A tryptophan on a β-strand marks the binding site of this target, a DUF5615 domain-containing protein from Bradyrhizobium. The site also takes in a neighbouring strand and two helices, and the binder is a 122-residue nanobody.

Target sequence: MFYLIDAQLPPGLAEAMRRSGYDAAHVAEFAMANATDGAIWNEAISRSAVLITKDRDFSLLRAAKRQGPIVLWVRVGNIDNRTLVRQFLAAMPQIVEAVARGEAVIEFVGS

Starting nanobody: QVQLVESGGGLVQAGGSLRLSCAASGRTSSIVVMGWFRQAPGKERDIVAAIEWDDGSTYYADSVKGRFTISRDNAKNTVYLQMNSLKPEDTAVYYCNALSRTELGFGLSSSWGQGTQVTVSS

Modelled complex:
């Protein structure tokens, strides 16, 4: 499974996921750091990606459609990037299970 | 499981107003977001407005900003859509939606109402 990380999340999350053996990239790695939401959505479709985002609008868009990328909605408060990365990686086993179940929208709220 | 029942639809003249209600029952403590979608004949179901349950943050489609207002009553597990300055292009079946936490964790699932018809005549 490929994971595509949206611009508002740290590039270090993609690096940490790759070090843990997950297939992941940040949108900046494709020169898409300033891309529109529509372009990000279409990129996730073309790559058969799980779209990891802080943007509620992607979760709502997925709910309206019969098809689309799995949306992983990151709903964390004000925490530093190192803490976010650590908590996210600790949740990856449960995220993988939710992806395998075919959940269209997955929520991560931190610890 | 969350069940949703919409009400408040009807026939109204252009420039008029309607207020839609959506009452939630069942596992209502699992609700994360509630919202309204609409579907005109031959078109896809599109988002109209949504509200996050815990902090009250709202979203509106560009086509309804300034005319429609979403609100909630947490005690009644009900969301409302106040629709003002209605136009013929607002004619659609309006569906209530809830995104709710699943029992298996991390997943959010959609629940939909049966819909309520809104018809705006010129």

All structures and binding effects described here are computed, not measured. Residues are numbered sequentially along each chain, without an antibody numbering scheme.

Initially, binder Val32 and Val33 in CDR1 rest against target Trp73, while Glu52 in CDR2 forms salt bridges with target Arg56 and Arg75. Binder Ile47, Ala50 and Tyr59 cover target Leu60. In CDR3, Phe106 and Leu108 make main-chain hydrogen bonds with target Glu107 and Val105. Each mutant is made from the best design so far and compared with it.

## F106Y, G107R and S110I

For the F106Y/G107R/S110I mutant, predicted affinity declines sharply. Binder Phe106 originally lies against target Ala91, Gln94, Ile95 and Ile106, whereas its CDR3 neighbours Gly107 and Ser110 only graze the surface. The mutant cannot be placed reliably, and no single mutation can be blamed.

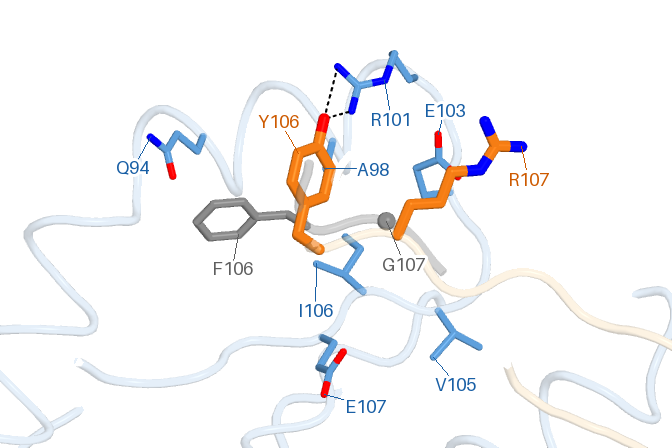
F106Y and G107R near target Gln94, Val105 and Ile106, with old side chains gray, new ones orange and target residues blue. Here and below, any dashes link polar atoms that lie close in one sampled model; a bond that most other predictions lack is treated as absent in the text.

## Y59I and F106E

If the binder carries Y59I and F106E, it is expected to bind far less strongly. It gives up two aromatic rings, including Tyr59 against target Asp57 and Leu60, and no dependable complex emerges. Glutamate may suit the nonpolar surroundings of binder position 106 poorly, although its effect is not isolated.

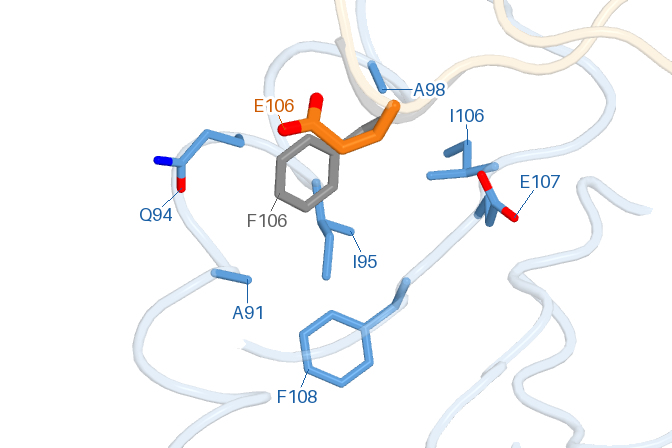
F106E beside target Ala91, Gln94, Ile95 and Ile106.

## T58Y and L108F

With T58Y and L108F, computed affinity is far lower than for the best design so far. Binder Thr58 originally has a backbone hydrogen bond to target Arg56, and Leu108 fits among target Trp73, Val105 and Glu107. Either new ring might crowd its site, but the mutant's position is too uncertain to tell.

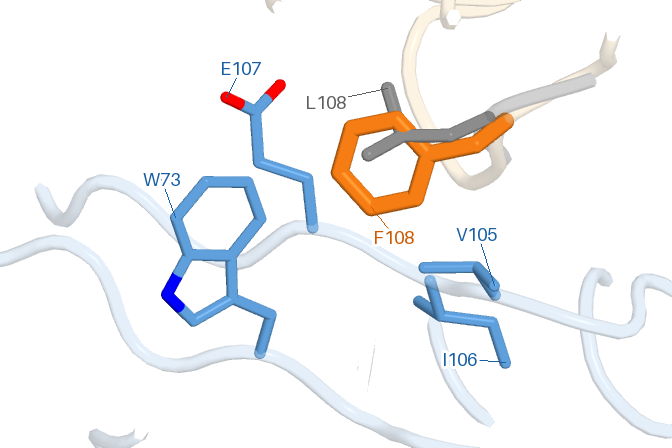
L108F laid onto the earlier design's pose, near target Trp73, Val105 and Glu107.

## R101L

In silico, the R101L mutant's affinity falls steeply. Binder Arg101, in CDR3, forms a salt bridge with target Glu107 despite lying near the positive target Arg75. Leucine leaves no convincing binding mode, suggesting that the bridge is worth more than the repulsion costs.

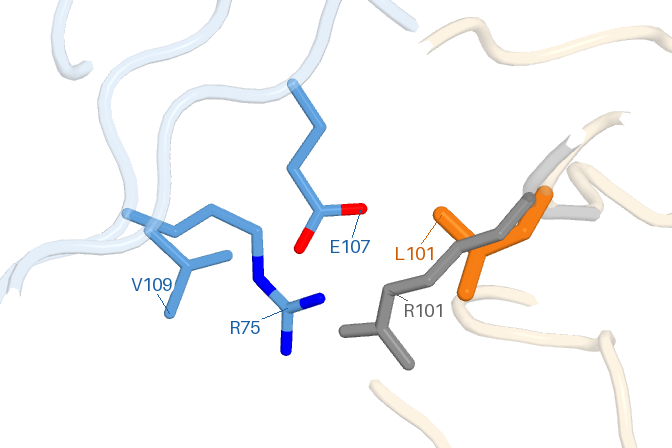
R101L near target Arg75, Glu107 and Val109.

## V33I, L99R and F106L

What V33I, L99R and F106L do together is reduce predicted binding. Binder residue 33 shifts from target Trp73 to Arg56, and Arg99 hydrogen-bonds to target Ser59, which leucine scarcely reached. Leu106 keeps the main-chain bond but loses target Ala91, while binder Leu104 and Gly105 release target Arg101. These losses may outweigh the gains.

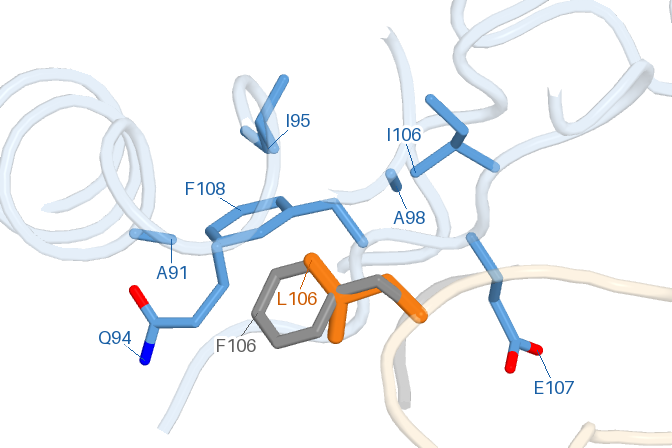
F106L among target Ala91, Gln94, Ile95 and Ile106.

## L108H

For the L108H mutant, modelled affinity drops greatly. Histidine puts a polar ring where leucine meets target Trp73 and Val105, and no reliable complex results. This patch probably prefers an aliphatic side chain.

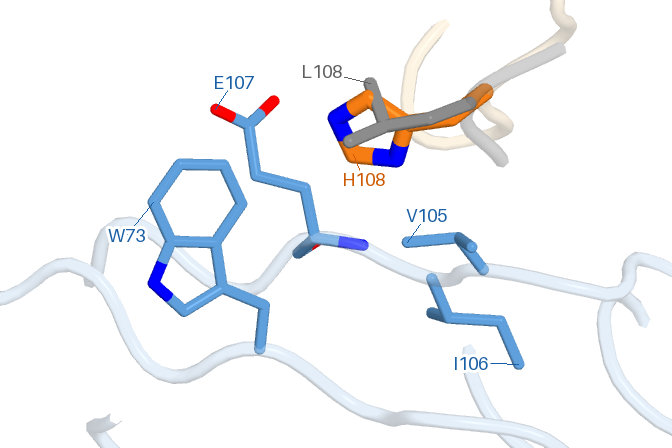
L108H superimposed on the earlier design's pose, beside target Trp73 and Val105.

## T102E and F106Y

Given T102E and F106Y, the nanobody is predicted to bind much more weakly. Binder Thr102 only brushes target Arg101 and Glu103. Glutamate there might repel Glu103, or the tyrosine hydroxyl might fit poorly near target Ile95 and Ile106, but without a trustworthy structure neither explanation is established.

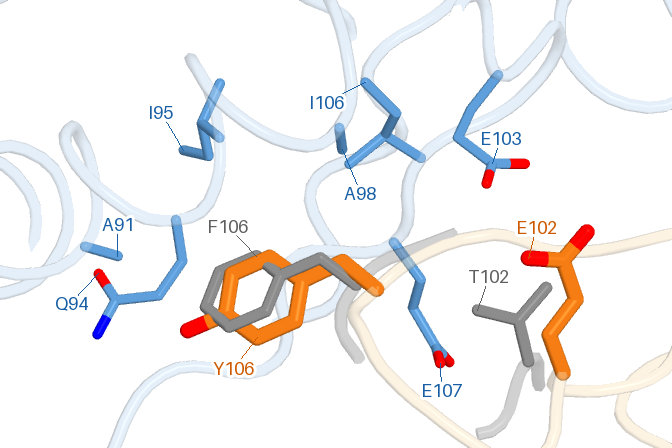
F106Y and T102E near target Ile95, Glu103 and Ile106.

## E52W, R101Y and G105E

With E52W, R101Y and G105E, computed affinity is much lower. The mutations remove the binder's salt-bridge partners for target Arg56, Arg75 and Glu107, and replace a glycine whose backbone bonds to target Arg101. The mutant's placement is unresolved, plausibly because so much charge pairing disappears.

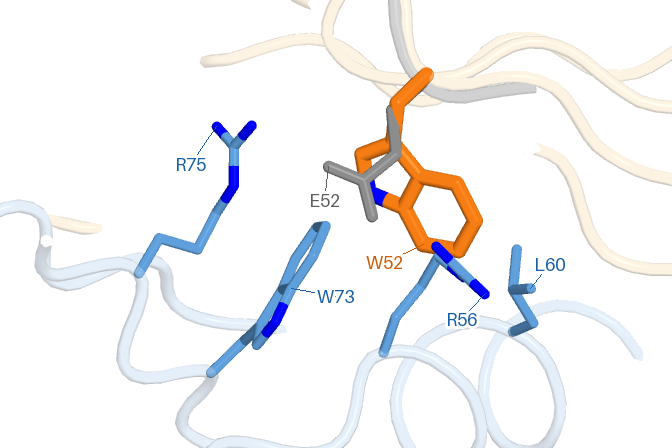
E52W laid onto the earlier design's pose, among target Arg56, Trp73 and Arg75.

## S57T, L108N and S110R

In silico, affinity declines markedly with S57T, L108N and S110R. Both binder serines are peripheral, lightly touching target Arg56 and Ala63 respectively. Replacing the well-packed Leu108 with polar asparagine is therefore the likeliest cause, though no reliable model confirms it.

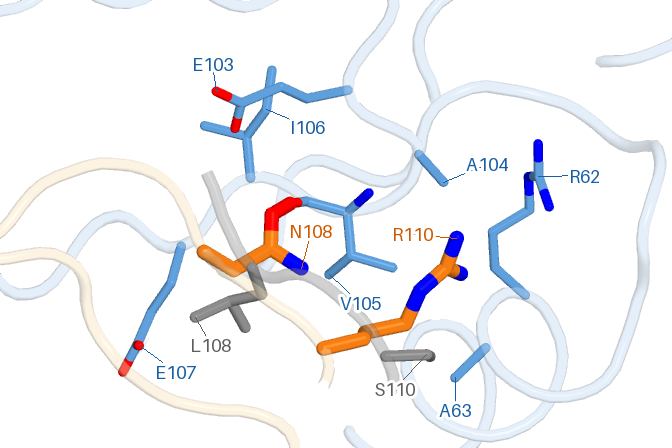
L108N and S110R near target Ala63, Val105 and Glu107.

## N97E

The effect of N97E is to cut predicted binding severely. Binder Asn97, at the base of CDR3, makes only glancing contact with target Ala63, yet glutamate leaves the complex undefined. The contacts do not explain this result.

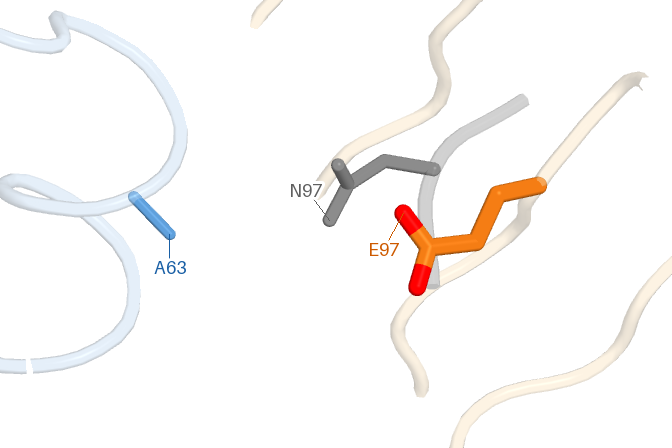
N97E beside target Ala63.

## S57E and F106H

For the S57E/F106H mutant, predicted affinity declines. Binder Glu57 gains a salt bridge with target Arg56. His106 retains target Gln94 and the main-chain bond but loses Ala91, Ile95 and Ile106, and binder Gly105 loses its bond to target Arg101. Reduced nonpolar packing may cost more than the new charge pair supplies.

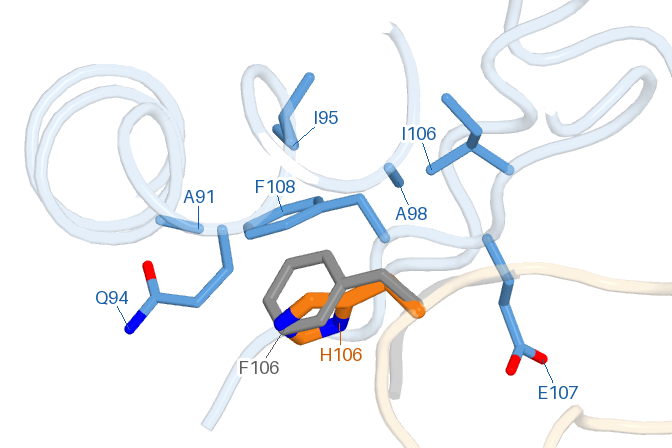
F106H among target Ala91, Gln94, Ile95 and Ile106.

## F106L and L108D

If F106L and L108D are introduced, binding is expected to be far weaker. No credible arrangement is found. Since Leu106 stays on the target in an earlier mutant, suspicion falls on Asp108, which would bring negative charge against target Trp73, Val105 and the acidic Glu107.

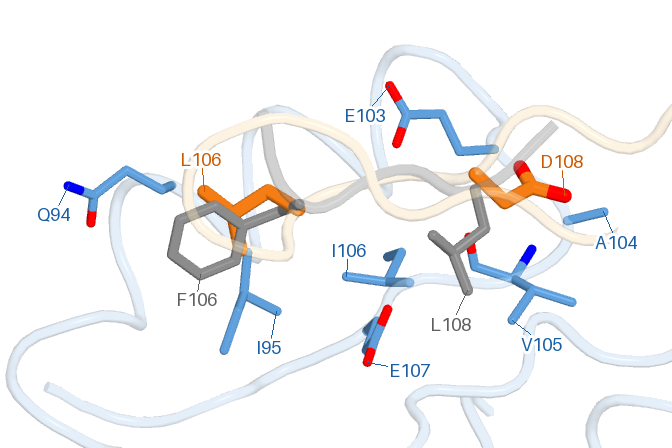
F106L and L108D near target Ile95, Val105 and Glu107.

## V33I and S57D

With V33I and S57D, computed affinity is higher than for the starting design, the best until now. Binder Ile33 leans on target Arg56 and Leu60 instead of Trp73, and binder Asp57 turns serine's faint contact with Arg56 into a salt bridge. Added packing and complementary charge may both help, and both mutations are carried forward.

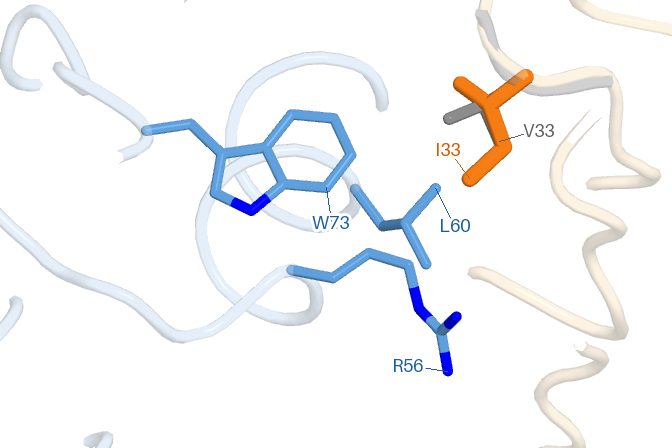
V33I among target Arg56, Leu60 and Trp73.

## L99M

In silico, the L99M mutant's affinity improves on the best design so far. Binder Leu99 hardly reaches target Ser59 and Ala63, whereas methionine settles against Ser59, and binder Thr58 recovers its original backbone bond to target Arg56. A longer, flexible, uncharged chain appears to fill this space well. L99M is retained.

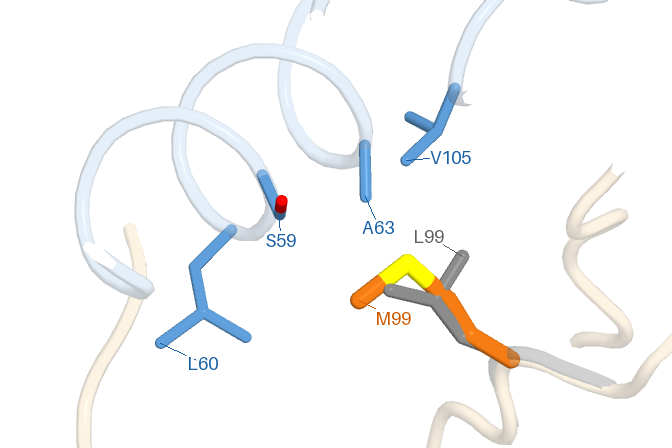
L99M beside target Ser59, Leu60 and Ala63.

## T58F and R101K

Together, T58F and R101K greatly reduce predicted binding. Binder Phe58 loses the backbone bond to target Arg56, and Lys101 only skims target Glu107, without a salt bridge. Positive charge alone thus seems insufficient to hold that bridge, perhaps because it needs arginine's reach and forked tip. Either loss could contribute.

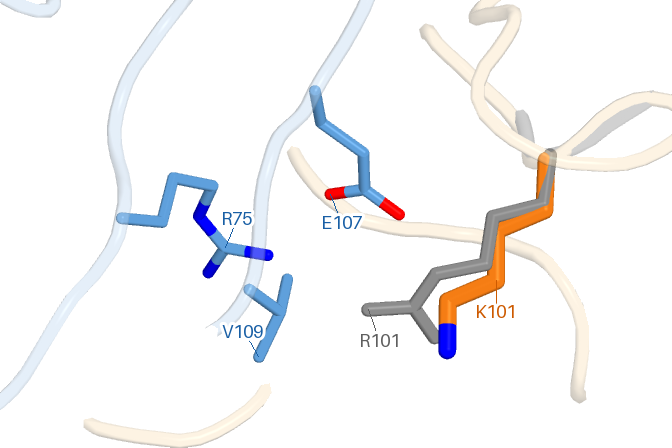
R101K near target Arg75, Glu107 and Val109.

## L108Q

For the L108Q mutant, modelled affinity declines steeply. Glutamine is close to leucine in size but presents an amide to target Trp73 and Val105, and the binder has no clear placement. As with histidine, polarity is the probable difficulty.

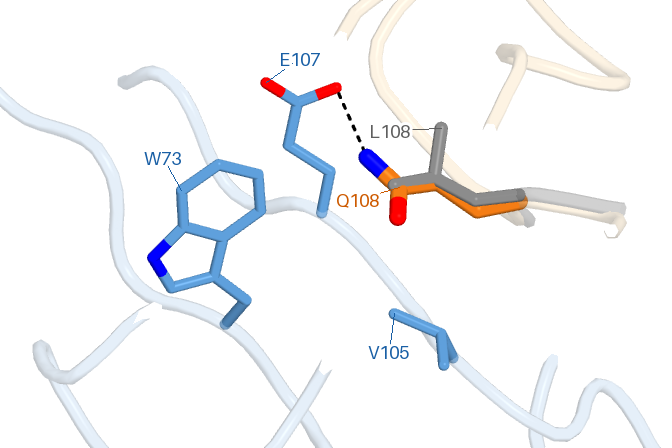
L108Q beside target Trp73, Val105 and Glu107.

## Y59P, T102K and F106L

With Y59P, T102K and F106L added, the binder is predicted to bind more strongly. Binder Lys102 forms a salt bridge with target Glu103, which threonine only brushed. Pro59 meets target Arg56 in place of Asp57 and Leu60, and Leu106 keeps phenylalanine's contacts except target Ala91.

Elsewhere, binder Ile33 and Met99 close onto target Leu60, and binder Trp112 onto target Ala64. Binder Ile33 and Thr58 give up their interactions with target Arg56, as Glu52 does with target Trp73. The new salt bridge is a plausible contributor, but no mutation is tested alone. All three are kept.

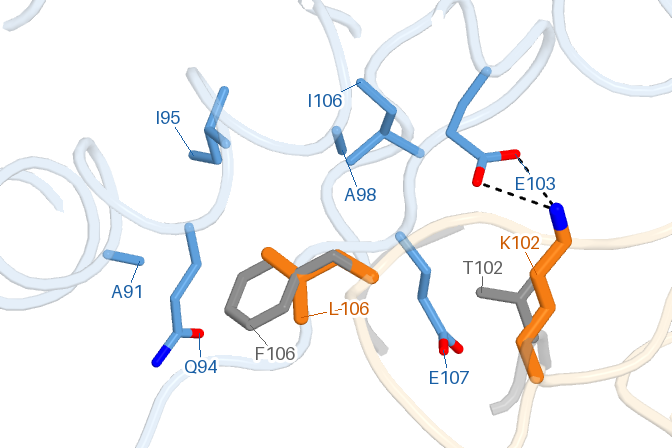
F106L and T102K near target Gln94, Ile95, Glu103 and Ile106.

## The resulting design and its site

The best design overall carries V33I, S57D, Y59P, L99M, T102K and F106L. Its interface is confidently modelled, and it is predicted to bind far better than the starting nanobody.

Final sequence: QVQLVESGGGLVQAGGSLRLSCAASGRTSSIVIMGWFRQAPGKERDIVAAIEWDDGDTPYADSVKGRFTISRDNAKNTVYLQMNSLKPEDTAVYYCNAMSRKELGLGLSSSWGQGTQVTVSS

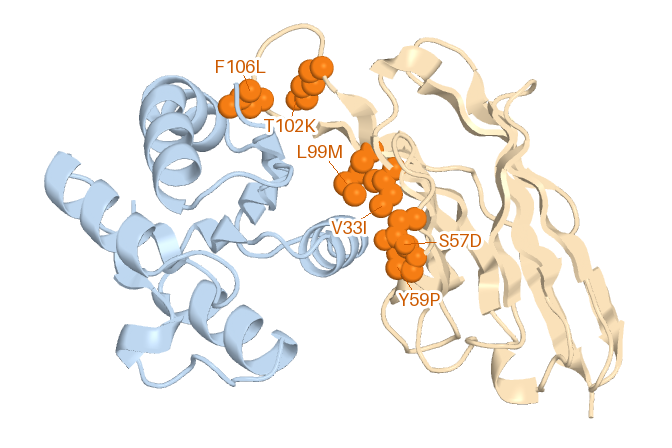
The whole final complex, with the target pale blue, the binder pale orange and side chains that differ from the start as orange spheres.

The predictions favor a CDR3 that pairs its backbone with target Val105 and Glu107 through binder positions 108 and 106. Leucine is preferred at 108, where every mutant with a polar, charged or aromatic replacement fares far worse. Position 106 accommodates phenylalanine or leucine, while more polar residues appear only in poorer combinations. Around target Trp73 and Leu60, the favored binder residues are nonpolar: Val32, Ile33, Phe37, Ile47, Ala50 and Met99.

Surrounding this core, the predictions favor complementary charges. Binder Glu52 pairs with target Arg56 and Arg75, binder Asp57 with Arg56, and binder Glu44 with target Lys65, while binder Arg101 and Lys102 meet target Glu107 and Glu103. They weigh against replacing binder Arg101 or placing glutamate at binder position 97 and, less certainly, against an aromatic ring at binder position 58.